# Side-chain recognition between a minibinder and a CENP-V/GFA protein

The target is a CENP-V/GFA domain-containing protein from Sphingomonadales.

Target sequence: MADDILISTCQCGKVQCQGVGRPIISGVCYCDDCQAGADMVEALDGAAQVRDDDGGSHYLTYRDDRFSCTKRADLLRAYKNRPDAPTDRMVASCCNTAMFLKFSKGHWTSAYARRFEGDAPSVEMRTQMRFRDSDLPLPDDAPNYQTFGVRLFWRLLTSRIAMIFG

Starting minibinder: NRHYSQDELMDMRIELMDILDEGNVAEEVRAAQQLLEFFRHVVRQYPRDGDDPAEVARMVRYLQRLIRELQRADRYARRNGLGHYHLRNWRRQ

Folding the sequences together gives this model.
Amino acid sequence: MADDILISTCQCGKVQCQGVGRPIISGVCYCDDCQAGADMVEALDGAAQVRDDDGGSHYLTYRDDRFSCTKRADLLRAYKNRPDAPTDRMVASCCNTAMFLKFSKGHWTSAYARRFEGDAPSVEMRTQMRFRDSDLPLPDDAPNYQTFGVRLFWRLLTSRIAMIFG
Amino acid sequence: NRHYSQDELMDMRIELMDILDEGNVAEEVRAAQQLLEFFRHVVRQYPRDGDDPAEVARMVRYLQRLIRELQRADRYARRNGLGHYHLRNWRRQ
Repeated sequence: MADDILISTCQCGKVQCQGVGRPIISGVCYCDDCQAGADMVEALDGAAQVRDDDGGSHYLTYRDDRFSCTKRADLLRAYKNRPDAPTDRMVASCCNTAMFLKFSKGHWTSAYARRFEGDAPSVEMRTQMRFRDSDLPLPDDAPNYQTFGVRLFWRLLTSRIAMIFG
Repeated sequence: NRHYSQDELMDMRIELMDILDEGNVAEEVRAAQQLLEFFRHVVRQYPRDGDDPAEVARMVRYLQRLIRELQRADRYARRNGLGHYHLRNWRRQ
């Protein structure tokens, strides 16, 4: 039985990535690093918006063995919030479209949900709400966590153990 | 019990999970024990995070079971002189 495939594409169509099967989580983060990273990549010439209207960054987080760039990965460039940041923000240099975050020590990839074709999996949680700076109504479609929430730890831990056993 | 910053929490989480893959079973026992303590600390530090008590209990039970399995694997490795024995080796038996 084949897993569903979700296709992520840069603005100009040259860079394509794919996620296989269900992501570990579909989540929105408001943390300081996500705000700074969004400011950085949204400032690039012709860049696509990466944040929702209320300032949240929506990611589909995949195991590293379930996400890959299938076309023109050679056009990806890495951006860091600071030299020692734990994440690289991978941008399609052809059109300055931010595509995904890669954790230098992690075993997963957080891909911007806005880049995926079709209906993205529904938001399952919002994290770091203490940094949300918006007058828009609080979303009520998923749990809102002031920090990380136990569900995120659970999803990442169980996914990591599953990767160890293949 | 000090208040951890967001960056400290992220770094601690990533570091502890990496040990579970790259260490031998003795190191994996310590890492899993540290993960349980880290998890308990985060829950106490942020009591208004709205966590579901049932999810917290399931997480604690999972980590406790993992620690017990790793301790069994560690005893097996020591009894048999296995210097580079990992959780993945134990689960494949």

All structures and binding effects described here are computed, and would need experiments to confirm them.

## The binder's loop and the outlying contacts

The first mutant changes binder Asp49 to Ile. This loop aspartate lies against target Tyr145 and Thr147, hydrogen bonding to the Thr147 side chain and the backbone of Gln146 and Thr147. Predicted binding is greatly reduced, and the starting design remains the baseline. No reliable complex emerges, probably because a hydrocarbon side chain cannot replace those bonds.

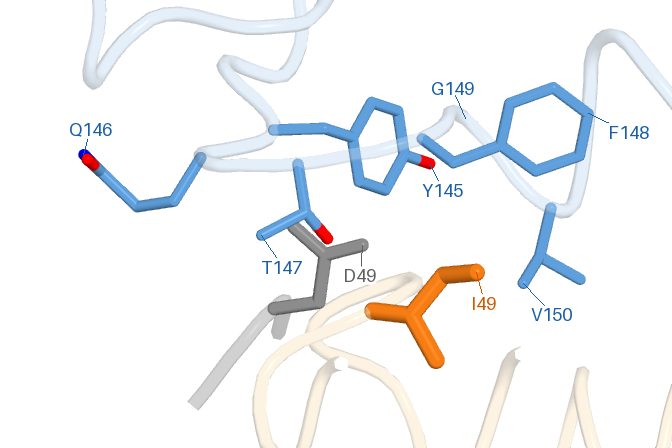
Binder Asp49 to Ile beside target Tyr145 through Val150, with the old side chain gray, the new one orange and target residues blue. These views use one predicted model apiece and draw its polar contacts as dashes; the description keeps to bonds found in a majority of the models.

Next, Asp51 to Leu in the loop is paired with Met59 to His in helix 3. Asp51 touches target Val150 and bonds to its backbone, while Met59 rests on target Phe153 and Trp154. The pair underperforms in silico and is dropped. Its placement is uncertain, and neither mutation can be blamed individually.

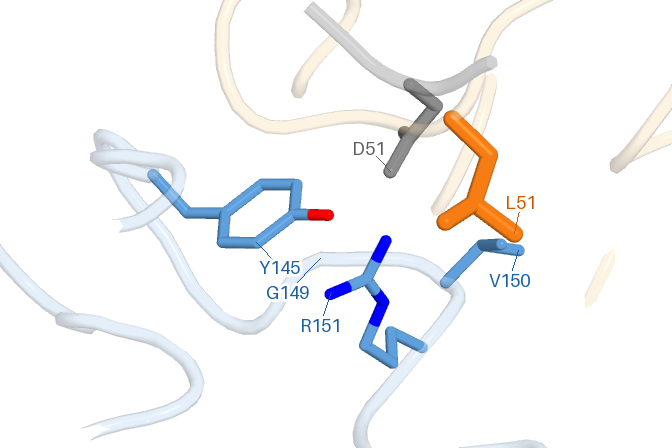
Binder Asp51 to Leu, overlaid on the baseline pose near target Val150 and Arg151.

In helix 4, Leu87 to Tyr and Arg91 to Pro replace residues that both contact target Phe165. The combination is predicted to be deleterious. No dependable binding mode results; proline may disturb the helix, or the tyrosine hydroxyl may suit this nonpolar contact poorly.

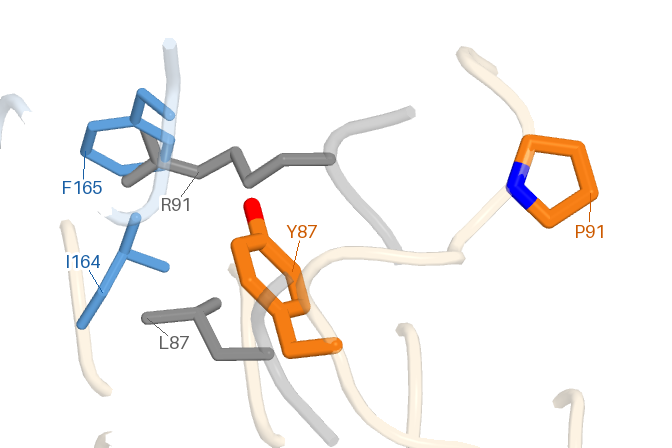
Binder Leu87 to Tyr and Arg91 to Pro near target Ile164 and Phe165.

Tyr46 to His alters a loop residue that leans on target Thr147. Predicted binding is essentially unchanged, and the baseline keeps tyrosine. Histidine makes the same contact, suggesting that a smaller ring suffices.

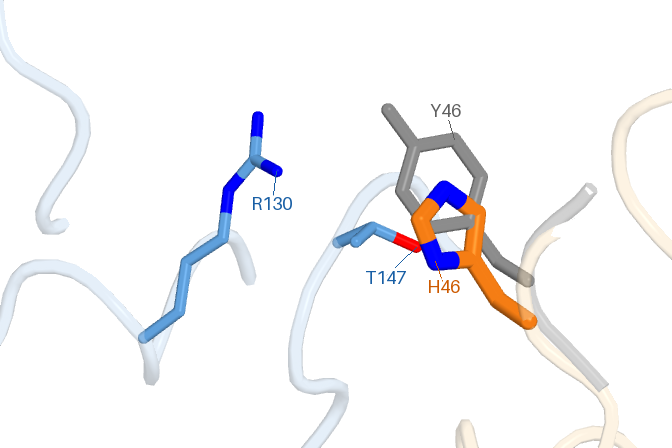
Binder Tyr46 to His with target Arg130 and Thr147.

Another mutant combines Glu15 to Gln and Leu20 to Met in helix 1 with Asp49 to Pro. Glu15 grazes target Lys105, Leu20 brushes target Leu157, Ile161 and Ile164, and Asp49 bonds to the target loop. This mutant underperforms badly in silico and cannot be placed reliably. Loss of the aspartate's hydrogen bonds is a plausible cause, though the other mutations may contribute.

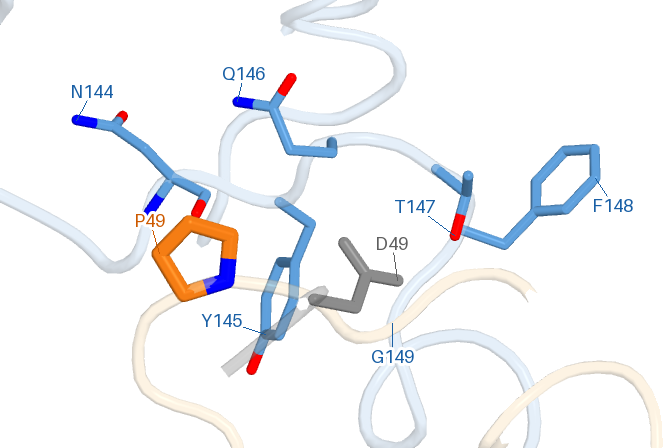
Binder Asp49 to Pro, overlaid on the baseline pose beside target Asn144 through Gly149.

## Helix 1 and the loop

Met17 to Leu and Asp21 to Glu both fall in helix 1. Met17 contacts target Trp108, Leu156 and Leu157, while Asp21 forms a salt bridge with target Arg160 and touches Ile164. Predicted binding is improved, and both mutations enter the baseline. Leu17 now meets target Leu157 and Arg160, and Glu21 keeps the aspartate's partners. Glutamate's longer reach and greater helix propensity may help, as may leucine's shape, but their effects are not separated.

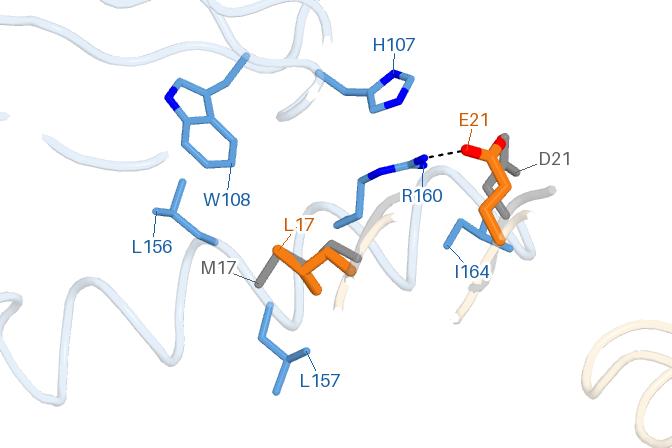
Binder Met17 to Leu and Asp21 to Glu among target Trp108, Leu156, Leu157, Arg160 and Ile164.

Leu9 to Gln in helix 1 then accompanies Arg48 to Tyr and Asp49 to Leu in the loop. Leu9 touches target Phe148, and Arg48 contacts target Gln146 and bonds to the Asn144 backbone. In this baseline, Asp49 bonds along the target backbone from Gln146 to Val150. The set is predicted to be strongly deleterious, leaving no well-defined complex. That again fits a need for aspartate at position 49, although the other lost side chains could also matter.

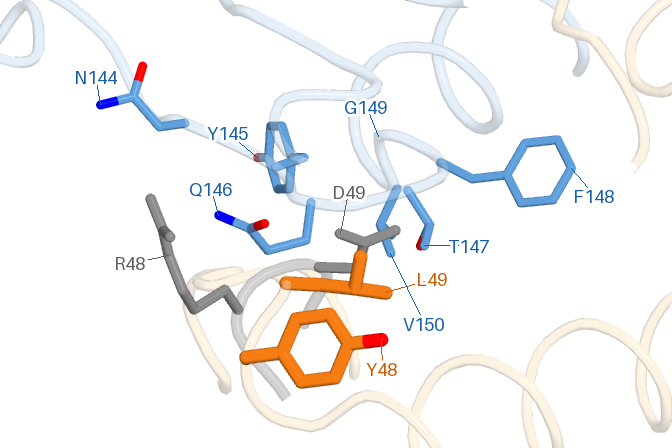
Binder Arg48 to Tyr and Asp49 to Leu along target Asn144 through Val150.

## Around target Val150 and Trp154

Met59 to His is now made alone, where methionine touches target Val150, Phe153 and Trp154. The mutant underperforms the baseline in silico. Histidine retains only the Trp154 contact, so it probably covers this hydrophobic patch less well.

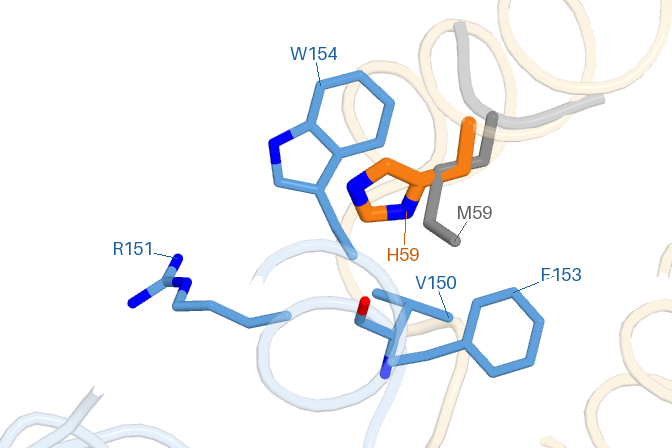
Binder Met59 to His facing target Val150, Phe153 and Trp154.

Asp51 to Leu, also made alone, replaces a loop residue with no consistent target contact in this baseline. It is predicted to be beneficial and is carried forward. Leucine settles against target Val150 and Arg151, and the binder shifts. Binder Gln6, Leu17 and Leu20 gain contacts with target Phe148, Ile164 and Phe165, respectively, while Asp49 loses part of its hold on target Gln146 and Thr147. The added nonpolar contact may outweigh that loss.

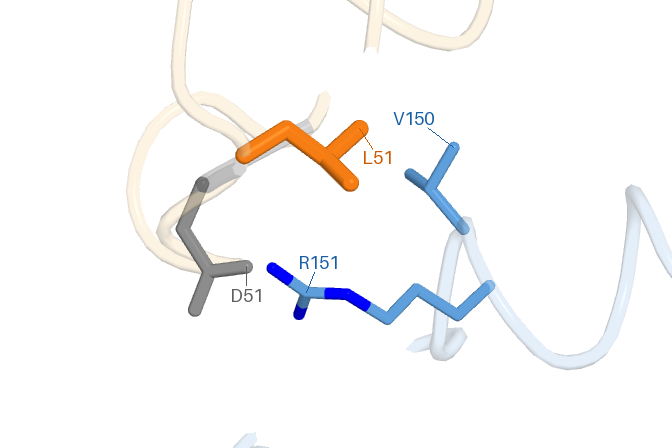
Binder Asp51 to Leu near target Val150 and Arg151, with the previous binder overlaid on the new pose.

Leu20 to Ile and Met59 to Ile change residues that now rest on target Phe165 and Trp154, respectively. Predicted binding is sharply reduced. There is no trustworthy pose to explain why, but isoleucine branches close to the backbone and may fit one or both helical sites poorly.

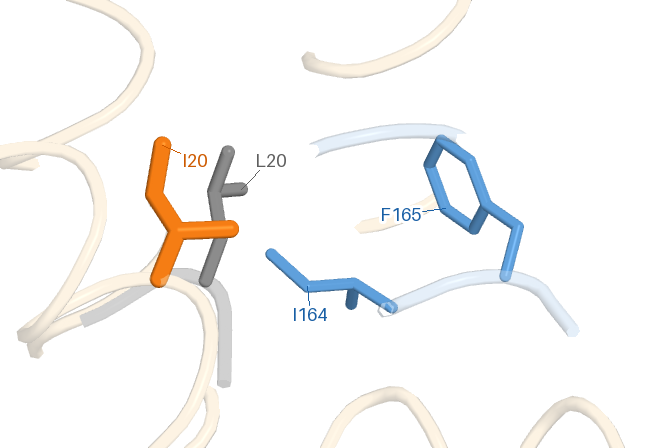
Binder Leu20 to Ile beside target Ile164 and Phe165.

Met59 to His returns on the baseline containing Leu51, where methionine contacts only target Trp154. Here it outperforms the baseline in silico and is retained. Histidine both touches Trp154 and hydrogen bonds to it. Binder Asp49 regains its bond to the target Gln146 backbone, and binder Val42 takes over from Phe39 and Tyr46 against target Val150.

The shifted pose may leave histidine less hydrophobic contact to sacrifice and a better angle for bonding. Leu51 with His59 underperforms on the starting design, so the pair's predicted value depends on the mutations at 17 and 21, one or both.

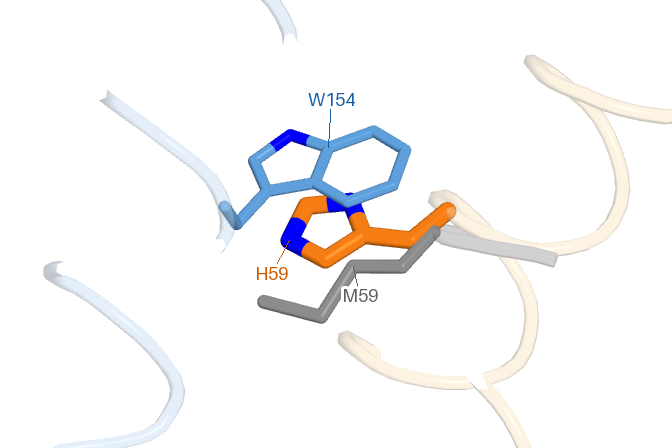
Binder Met59 to His beside target Trp154.

## Along the target's C-terminal helix

Leu35 to Lys alters a helix 2 residue lying against target Leu157. The mutation is predicted to be highly deleterious, and the binder's position becomes uncertain. Burying a charge in hydrophobic surroundings probably disrupts the interface or the binder's own core.

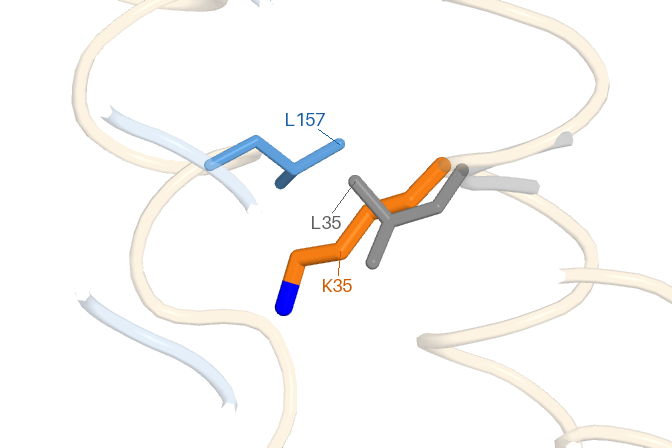
Binder Leu35 to Lys, overlaid on the baseline pose near target Leu157.

In helix 3, Glu55 to Gln changes the salt-bridge partner of target Arg151. Predicted binding is much reduced, with no convincing complex. Because glutamine is nearly the same size as glutamate, the negative charge appears to be what matters.

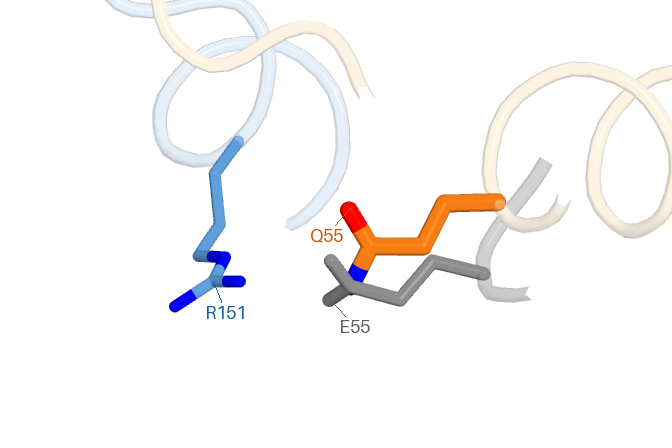
Binder Glu55 to Gln opposite target Arg151.

Phe38 to Leu in helix 2 comes with Asp52 to Pro in the loop and Leu87 to Phe in helix 4. Phe38 contacts target Phe153, Asp52 has no stable target partner, and Leu87 meets target Phe165. The mutant outperforms the baseline in silico by a wide margin and replaces it.

Leu38 and Phe87 keep the same partners, and Pro52 just reaches target Arg151. In helix 1, Gln6 gains contacts with target Thr147 and Phe148, and Met10 moves from target Phe103 to Phe148. Binder Arg13 and Leu17 lose target Trp108 and Leu157, respectively. A stiffer loop or a better fit against either phenylalanine could explain the gain, but no mutation can be credited alone.

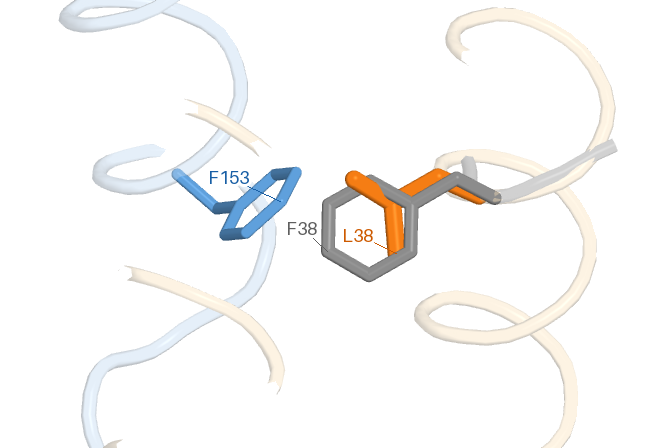
Binder Phe38 to Leu against target Phe153.

Arg13 to Lys changes a helix 1 residue that lies across target Phe153, Leu156 and Leu157 and bonds to the Phe153 backbone. The exchange is predicted to be roughly neutral, so arginine stays. Lysine keeps the Phe153 and Leu157 contacts without the hydrogen bond, suggesting that the side chain's hydrocarbon stretch does most of the work.

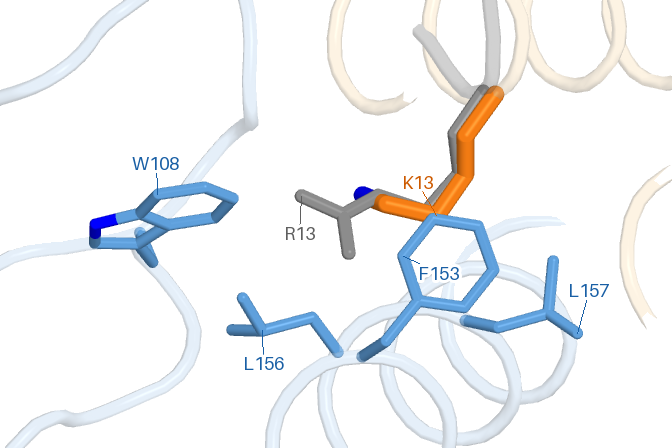
Binder Arg13 to Lys among target Trp108, Phe153, Leu156 and Leu157.

## The interface as a whole

The best design carries Met17 to Leu, Asp21 to Glu, Phe38 to Leu, Asp51 to Leu, Asp52 to Pro, Met59 to His and Leu87 to Phe. Its interface is confidently modelled, and its predicted binding is greatly improved over the start.

Final minibinder: NRHYSQDELMDMRIELLDILEEGNVAEEVRAAQQLLELFRHVVRQYPRDGLPPAEVARHVRYLQRLIRELQRADRYARRNGLGHYHFRNWRRQ

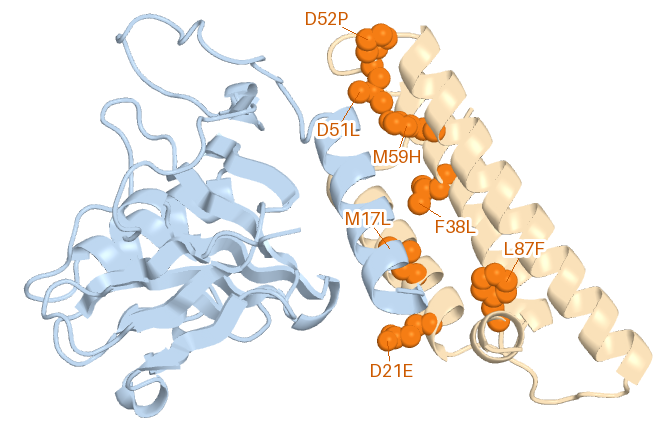
The final complex, with the target pale blue, the binder pale orange and side chains that differ from the start as orange spheres.

The predictions favor a broad hydrophobic face with precisely placed acidic groups. Binder Asp49 hydrogen bonds to the target loop around Thr147, while Glu55 and Glu21 pair with target Arg151 and Arg160. Nonpolar binder side chains cover much of the rest: Leu9 and Met10 at target Phe148, Val42 and Leu51 at Val150, Leu38 at Phe153, Leu17 at Ile161 and Ile164, and Leu20 and Phe87 at Phe165. Histidine at binder position 59 suits target Trp154, but is favored only in the background containing Leu17, Glu21 and Leu51. Binder positions 13 and 46 tolerate lysine and histidine, respectively.

The predictions disfavor replacing Asp49, neutralizing Glu55 or putting lysine at position 35. They also disfavor isoleucines at 20 and 59 together, and Tyr87 combined with Pro91. Because a mutation's computed effect can reverse as the interface changes, each is best judged on the baseline that will carry it.